Engineer: This site mixes exposed hydrophobic side chains with glutamates and polar loops, so a binder has to cover the greasy patches while satisfying the polar groups around them. The target is a YCII-related domain-containing protein from Leptospirillum ferrooxidans, and the binder is a nanobody.

The target sequence is MVLYTVVIRYAKSREEVGAVVESHRAYLDGFIENGMLLASGPLETGDGGILWVRANSRESLMEMIEGDPYSLSGVAEFSVLGFDVKKLAPGMVSTLSV

The starting nanobody is QVKLEESGGGLVQAGRSLRLSCAASEHLDSLFLMGWFRQAPGKERESVAVIIISKDFTSYADSVKGRFTISRDNAKKTLYLQMNSLKPEDTAVYYCAAGGKSDPRWSSWGQGTQVTVSS

The predicted pose of the binder on its target:
């Protein structure tokens, strides 16, 4: 199984990002409800965020990113790190099995 | 899977307007996402405008904000893109795309409609 860590780094002012954040969150809500987005949240540094994504392919993930309001408006840059899952905590097995 | 068909493209002079239509095979309220994308010759496809259906939240690429408006008519099962103050840089094939509520990925795409803006 491959999971993806997506790193979001803000590329525009706090005000410009703030104008888009509500749309970005609404976009992510659809993916969290279907189980593709496993978790998301802001970086401790305050200059971006992290997404943990279960996608069938890197291409599918890139399509999700392409439609993100943050991507459309250019307020953030996205970096993608895919990894092969070798160990899972027991609680995560049932969450990822659907 | 929803089927999408674009129309309304053509050749238009810079500064003029054009309205694109995207007819869907099902009611739009059954979808999570719809949007317009475009691809110019020799360039990567880019997002133009996205609507999150349940909330009517719209987002626009910076290059079109203030000039383009995404809208919909539920009775006609149709998504629109009103393109005002067109520039030669807007020349592209425009695609309508959608994602469903159970699978929000951009999995449904139309065939595209050509828009050519002459100077």
């Amino acid at each position: 199984m491959v999971l993806y860590t997506v790193v979001i780094r803000y590329a525009k002012s706090r005000e410009e990002v703030g104008a888009v954040v509500e749309s970005h969150r609404a976009y992510l809500d659809g993916f969290i409800e279907n189980g593709m987005l496993l978790a998301s949240g802001p970086l401790e540094t305050g200059d971006g965020g992290i997404l943990w994504v279960r996608a069938n392919s890197r291409e599918s993930l890139m399509e999700m990113i392409e439609g993100d309001p943050y991507s459309l408006s250019g307020v953030a840059e996205f970096s993608v790190l895919g990894f092969d899952v070798k160990k899972l905590a027991p609680g995560m097995v049932s969450t990822l099995s659907v | 899977q929803v089927k999408l068909e674009e129309s309304g493209g053509g050749l238009v002079q810079a500064g003029r307007s054009l309205r694109l239509s995207c007819a869907a095979s099902e009611h739009l309220d059954s979808l999570f996402l719809m949007g317009w994308f475009r691809q110019a010759p020799g360039k990567e496809r880019e997002s133009v405008a996205v609507i999150i259906i349940s909330k009517d939240f719209t987002s626009y690429a910076d290059s079109v904000k203030g000039r383009f408006t995404i809208s919909r008519d539920n009775a006609k099962k149709t998504l629109y893109l009103q393109m005002n103050s067109l520039k030669p840089e807007d020349t592209a094939v425009y695609y309508c795309a959608a994602g469903g509520k159970s699978d929000p990925r951009w999995s449904s795409w139309g065939q595209g409609t050509q828009v050519t803006v002459s100077s």

How do they meet?

Analyst: All structures and binding effects here are predictions and may be mistaken. Numbering runs sequentially along each chain, without an antibody scheme, and residues belong to the nanobody unless I assign them to the target. All three CDR loops gather around target Tyr27, while the framework meets target Glu66, Leu72 and Lys12.

Engineer: The first mutant has aspartate in place of Ser54, which has no steady contact, and proline in place of Arg105, which rests on target Met36. What happens?

Analyst: Predicted affinity increases, and both substitutions carry forward. Asp54 makes no steady contact, but Pro105 in CDR3 lies against target Phe31, Met36 and Met64, while Pro104 gives up its packing. The nonpolar ring plausibly suits this hydrophobic patch, though neither substitution is isolated.

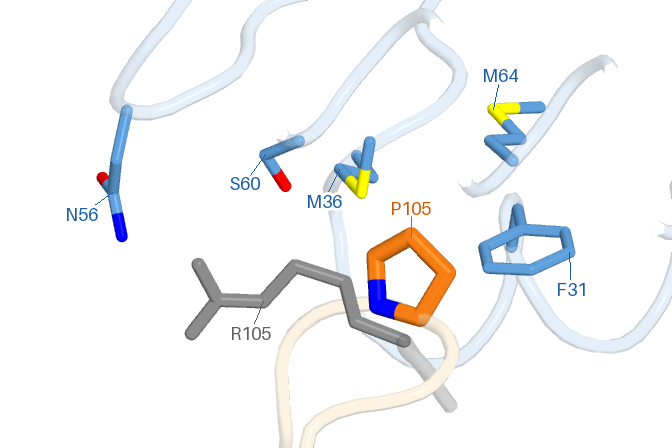
Proline in place of Arg105 near target Phe31, Met36 and Met64, with the old side chain gray, the new one orange and target residues blue. Each close-up shows one of several predicted models, with close polar atoms joined by dashes; the text counts only contacts that most of the models share.

Engineer: What about lysine in place of Val50, which contacts target Gly67 and Leu72, with aspartate in place of Pro104, which grazes target Asn56 and Ser60?

Analyst: This is expected to be a much weaker binder than the best design so far, and no reliable pose emerges. Burying a charge at position 50 may be costly, but either substitution could be responsible.

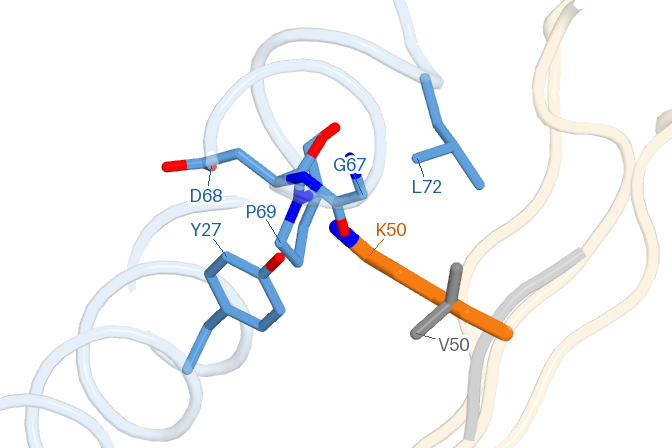
Lysine in place of Val50, overlaid on the earlier pose near target Gly67 and Leu72.

Engineer: Take isoleucine in place of that same Val50, proline in place of Ser59, which touches target Pro69, and lysine in place of Pro105 on the hydrophobic patch.

Analyst: Predicted affinity is essentially unchanged, so none is kept. Ile50 reaches target Tyr27, Pro69 and Leu72, and Pro59 retains the serine's contact. Lys105 only skims the surface, but Pro104 settles back onto target Gly30, Phe31 and Asn34, so gains may offset losses.

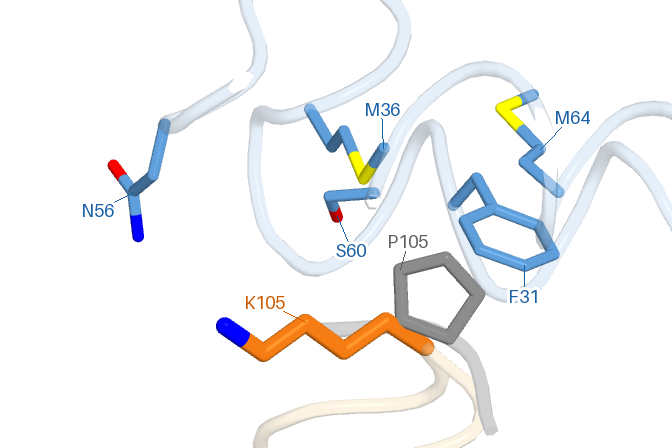
Lysine in place of Pro105, beside target Phe31, Met36 and Met64.

Engineer: In CDR2, how about lysine in place of Ile52, which lies on target Ala26 and Tyr27, and alanine in place of Ser59, against target Pro69?

Analyst: The pair is predicted to diminish binding. Both positions keep their partners, but Phe32 loses target Tyr27 and Phe31, and Phe57 loses target Glu22. A charge on this nonpolar surface may unsettle its neighbours, although the alanine could contribute.

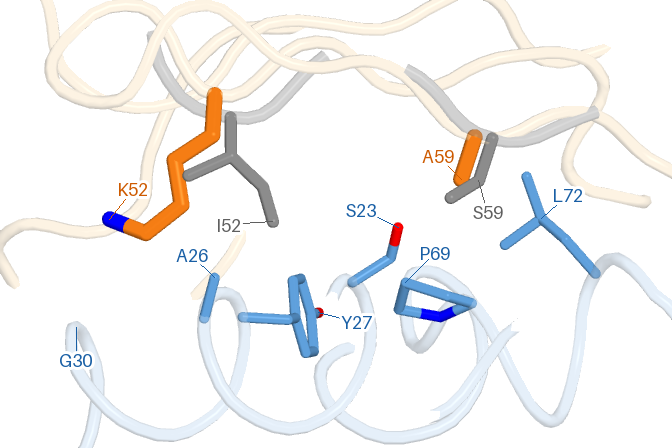
Lysine in place of Ile52 and alanine in place of Ser59, near target Ala26, Tyr27 and Pro69.

Engineer: And tryptophan alone in place of Ser59, at that contact with target Pro69?

Analyst: Predicted affinity decreases sharply, and the nanobody cannot be placed with confidence. The large indole probably lacks room there.

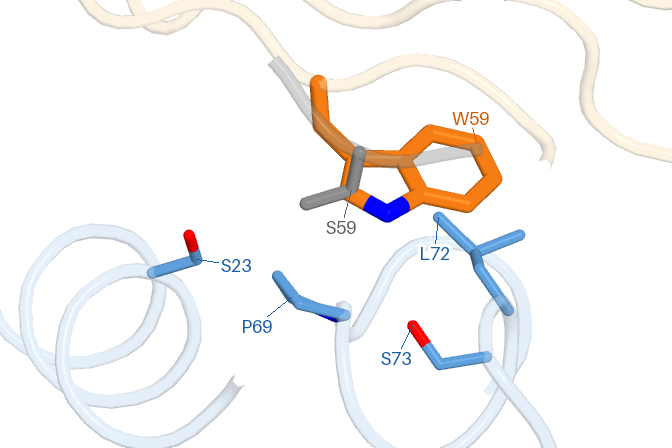
Tryptophan in place of Ser59, with target Pro69, Leu72 and Ser73.

Engineer: In CDR1, what does lysine in place of Phe32 do? The ring covers target Tyr27, Gly30 and Phe31.

Analyst: It is predicted to boost binding, giving a new best design so far. Lys32 forms a salt bridge with target Glu33. Meanwhile Asp103 shifts from target Asn34 to target Met36 and Asn56, and Trp106 loses its hydrogen bond to target Tyr27. The charge pair, the CDR3 adjustment or both may outweigh the lost aromatic packing.

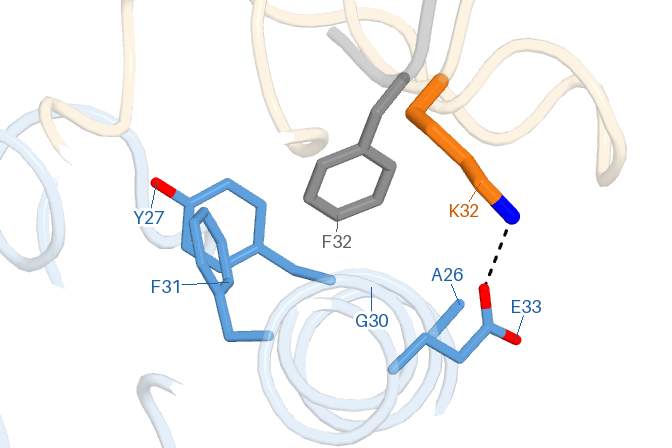
Lysine in place of Phe32, near target Tyr27, Phe31 and Glu33.

Engineer: What about lysine in place of Ser102, which brushes target Asn34 and Met36?

Analyst: A much weaker binder is expected. There is no dependable pose, so contacts cannot tell us why.

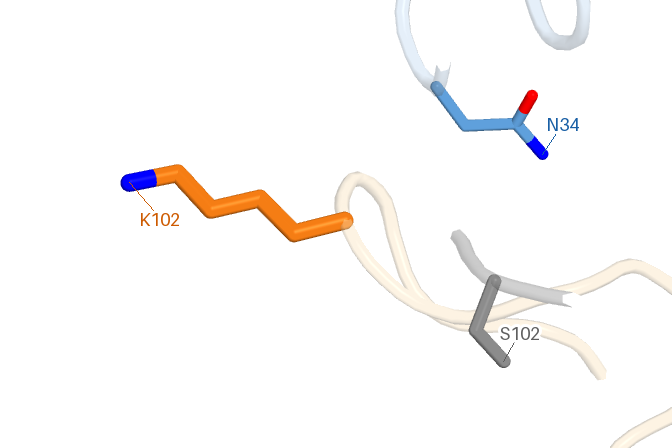
Lysine in place of Ser102, overlaid on the earlier pose beside target Asn34.

Engineer: Consider valine in place of Ile52, alanine in place of Ser102 and serine in place of Asp103. The first two have the contacts already described, while Asp103 touches target Met36 and hydrogen-bonds to target Asn56 and Ser60.

Analyst: Together they are predicted to diminish binding greatly. Val52 keeps the same partners and Ala102 stays peripheral, but Ser103 retains only a hydrogen bond to target Asn56. Erosion of the aspartate's network is a likely contributor.

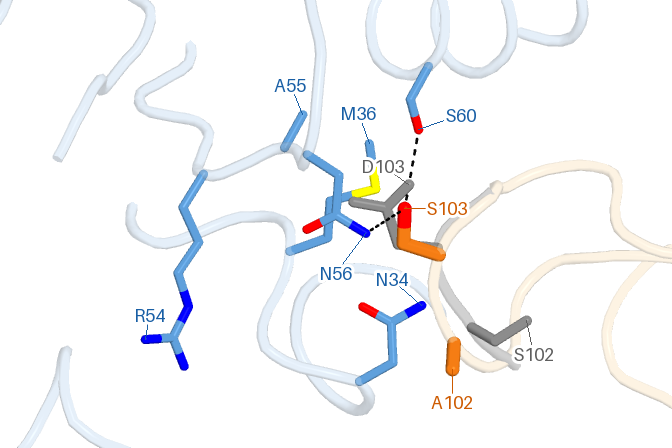
Serine in place of Asp103 and alanine in place of Ser102, near target Asn34, Asn56 and Ser60.

Engineer: Suppose we have leucine in place of Phe57, which spans target Glu22, Ser23 and Ala26, plus lysine in place of the lightly engaged Ser102.

Analyst: Predicted affinity decreases steeply. Leu57 reaches only target Glu22, Lys102 finds no steady partner, and Asp103 loses packing with target Met36 and hydrogen bonds to target Asn56. Given its effect alone, the lysine is the likelier cause.

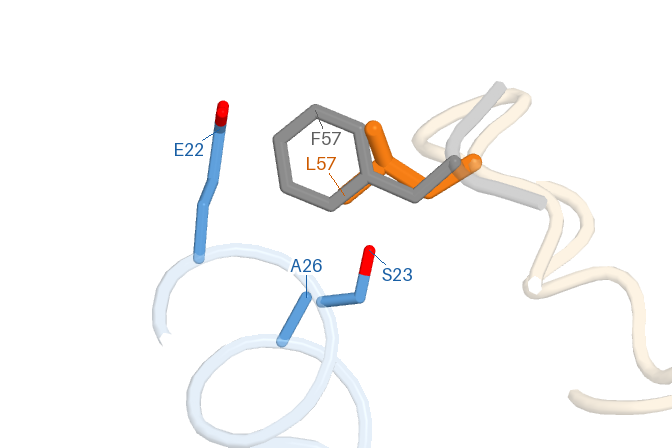
Leucine in place of Phe57, beside target Glu22, Ser23 and Ala26.

Engineer: How does lysine in place of Pro104 fare? The proline only grazes target Ser60 and Glu63.

Analyst: That mutant is expected to be a weaker binder. Lys104 brushes target Ser60 and forms no salt bridge, while Asp103 loses part of its network. The proline may help by shaping the loop.

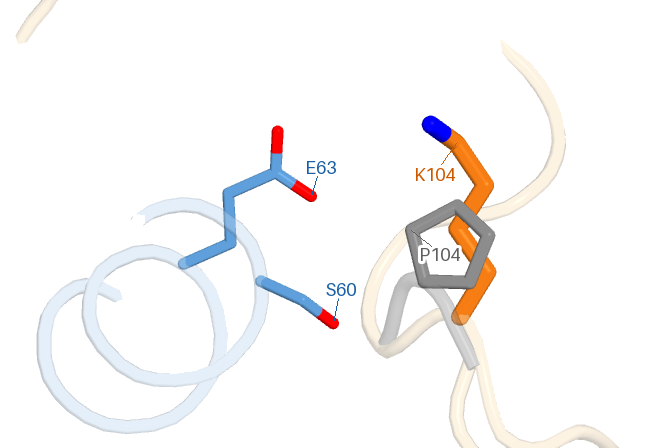
Lysine in place of Pro104, near target Ser60 and Glu63.

Engineer: What of serine in place of Phe57, on the helix around target Ser23, with proline in place of Asp103, the partner of target Asn56 and Ser60?

Analyst: Predicted affinity decreases. Ser57 hydrogen-bonds to target Ser23, and Pro103 touches only target Met36. The new bond apparently cannot repay the lost packing and polar contacts.

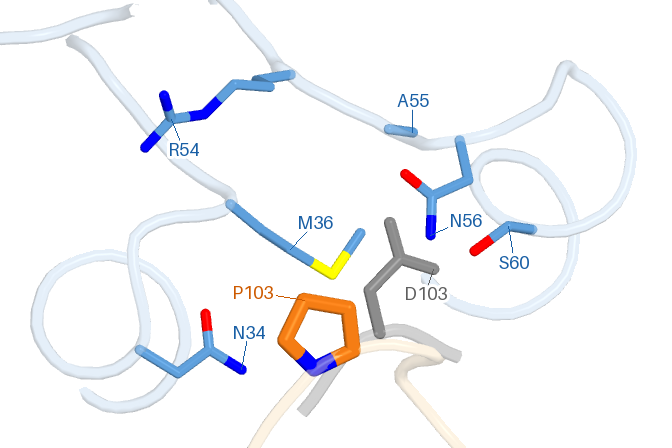
Proline in place of Asp103, with target Met36, Asn56 and Ser60.

Engineer: Next is alanine in place of Gly99, which has no steady contact, and arginine in place of Pro105, which sits among target Phe31, Met36, Ser60, Glu63 and Met64.

Analyst: This is predicted to diminish binding severely, leaving no trustworthy pose. Arginine may fit the patch less well, or the added methyl may strain the loop.

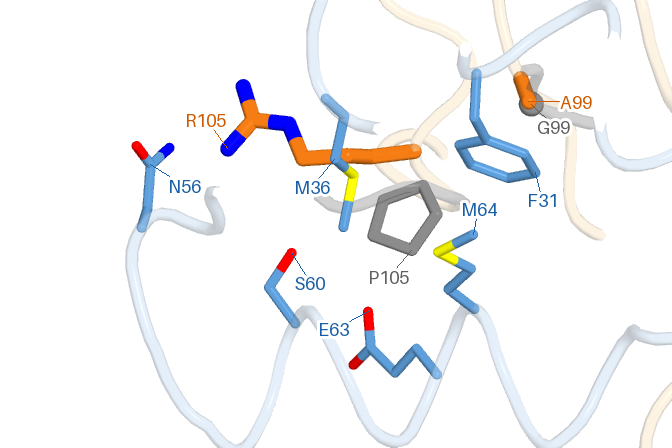
Arginine in place of Pro105 and alanine in place of Gly99, near target Phe31, Met36 and Met64.

Engineer: And glutamate in place of Asp103, with its hydrogen bonds to target Asn56 and Ser60?

Analyst: It is expected to be a far weaker binder, with no reliable placement. Since the charge is unchanged, the extra methylene probably spoils the hydrogen-bond geometry.

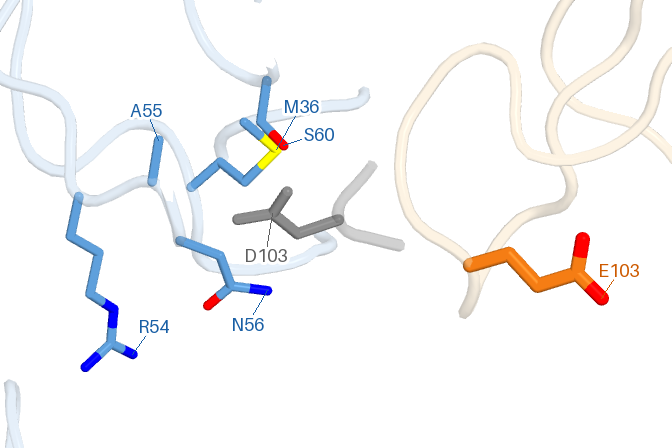
Glutamate in place of Asp103, overlaid on the earlier pose near target Asn56 and Ser60.

Engineer: What happens with valine in place of Leu33, which leans on target Tyr27 and Phe31?

Analyst: Predicted affinity decreases greatly. Val33 keeps target Tyr27 but misses target Phe31, and Asp103 loses its hydrogen bonds to target Asn56. Leucine's length seems necessary to span both rings.

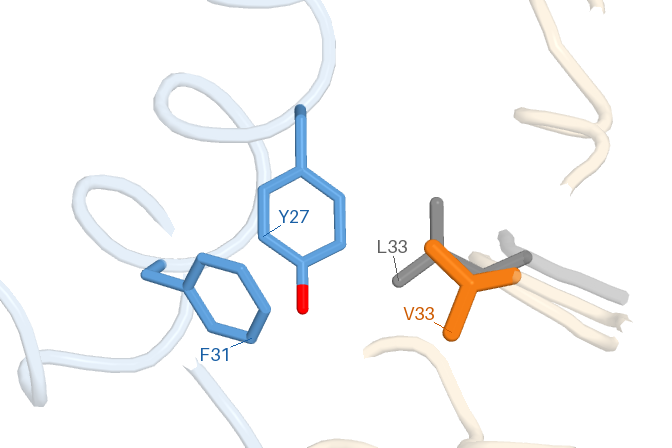
Valine in place of Leu33, beside target Tyr27 and Phe31.

Engineer: How about glutamine in place of Gly100, which lightly contacts target Gly30, Phe31 and Asn34?

Analyst: It is predicted to diminish binding. Gln100 merely brushes target Asn34, although Lys55 gains contact with target Ala26. Glycine may let the loop approach more closely.

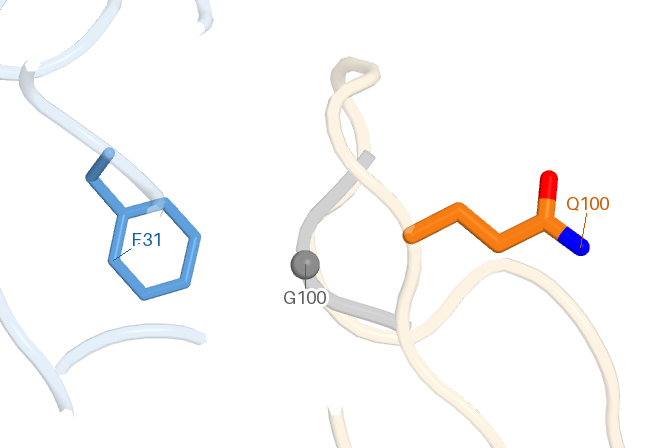
Glutamine in place of Gly100, near target Phe31.

Engineer: Now take asparagine in place of Lys101, which grazes target Asn34, methionine in place of Asp103, bonded to target Asn56 and Ser60, and asparagine in place of Pro105 on the hydrophobic patch.

Analyst: A far weaker binder is expected. Asn101 and Met103 only skim target Asn34, while Asn105 still meets target Phe31, Met36 and Met64. Losing the aspartate's bonds and putting an amide on a greasy surface could both matter.

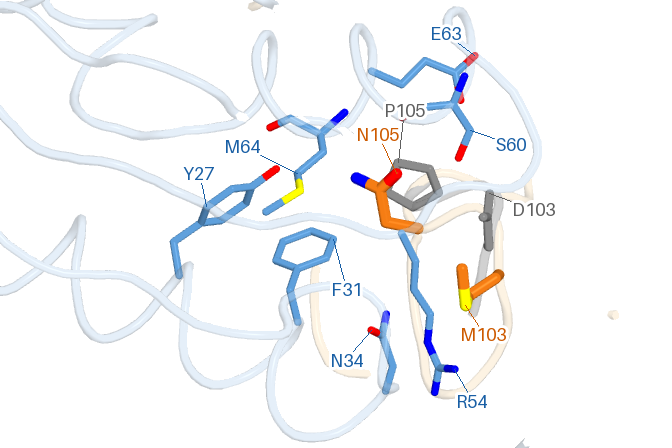
Asparagine in place of Pro105 and methionine in place of Asp103, near target Phe31, Asn34 and Met64.

Engineer: What about leucine in place of Phe57, glycine in place of Lys101 and arginine in place of Ser102? The ring covers target Glu22, Ser23 and Ala26; the others brush target Asn34, and the serine also target Met36.

Analyst: The combination is predicted to boost binding, and all three are kept. Leu57 touches only target Glu22, but the Gly101 backbone hydrogen-bonds to target Asn34. Arg102 lies along target Asn34, Gly35 and Met36 and bonds to the backbone of target Val98, despite the like charge of target Arg54 nearby. Trp106 regains its bond to target Tyr27, Asp103 rearranges its contacts, and Lys32 loses its salt bridge. Glycine may let arginine settle where lysine does not, but their contributions are not separated.

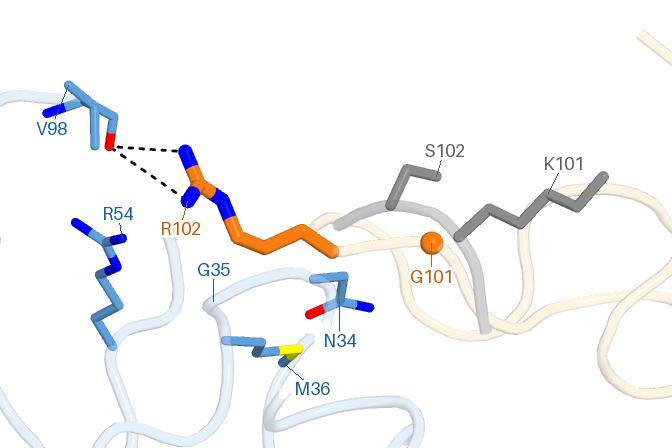
Arginine in place of Ser102 and glycine in place of Lys101, near target Asn34, Met36, Arg54 and Val98.

Engineer: Consider asparagine in place of Gly101, bonded to target Asn34, arginine in place of Pro105 on the hydrophobic patch, and asparagine in place of Trp106, which contacts target Tyr27, Glu63 and Gly67.

Analyst: Predicted affinity decreases drastically, and no credible pose remains. Several anchoring residues change together, so the loss cannot be assigned to one.

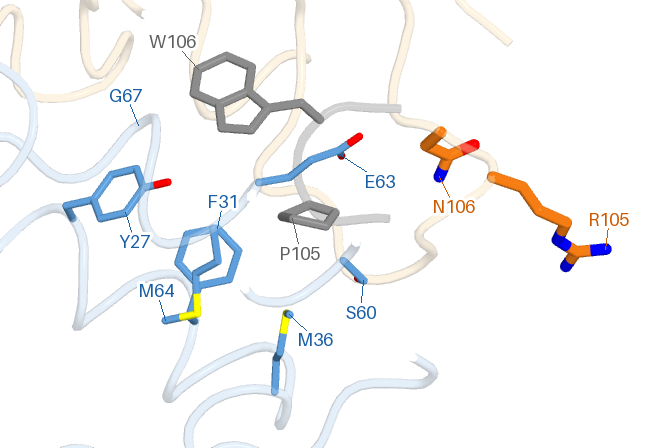
Arginine in place of Pro105 and asparagine in place of Trp106, overlaid on the earlier pose near target Tyr27, Phe31 and Glu63.

Engineer: Which design is best overall?

Analyst: The one carrying Lys32, Asp54, Leu57, Gly101, Arg102 and Pro105. It has a confidently modelled interface and is expected to be a much stronger binder than the starting nanobody.

Its sequence is QVKLEESGGGLVQAGRSLRLSCAASEHLDSLKLMGWFRQAPGKERESVAVIIIDKDLTSYADSVKGRFTISRDNAKKTLYLQMNSLKPEDTAVYYCAAGGGRDPPWSSWGQGTQVTVSS

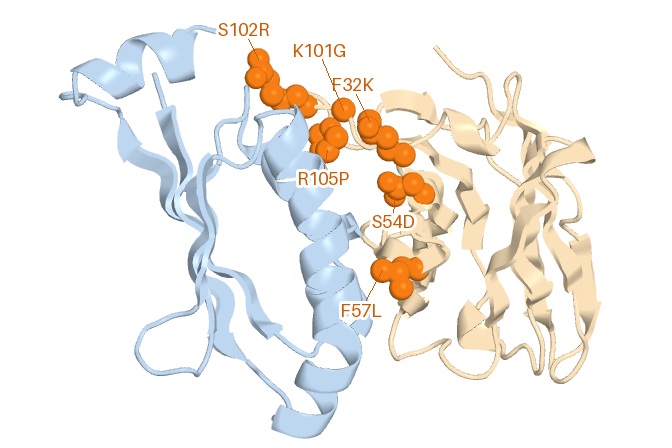
The final complex, with the target pale blue, the binder pale orange and side chains that differ from the start as orange spheres.

Engineer: So what does this target want from a binder?

Analyst: The predictions favor a nonpolar centre, with Leu33 spanning target Tyr27 and Phe31, Val50 and Ile52 alongside, and Pro105 against target Phe31, Met36 and Met64. Trp106 adds packing and hydrogen bonds, and framework Arg45 and Asp62 pair with opposite charges. Lysine is preferred to phenylalanine at position 32, although its salt bridge does not persist.

In CDR3, they favor glycine at 100, proline at 104 and a short carboxylate at 103 for target Asn56 and Ser60. Gly101 and Arg102, favored as a set with Leu57, engage the stretch around target Asn34. They argue against bulk at 59, a shorter side chain at 33, a longer one at 103, and lysine at 102 beside Lys101. More tentatively, since those mutants carry other substitutions, they also disfavor lysine at the nonpolar positions 50 and 52.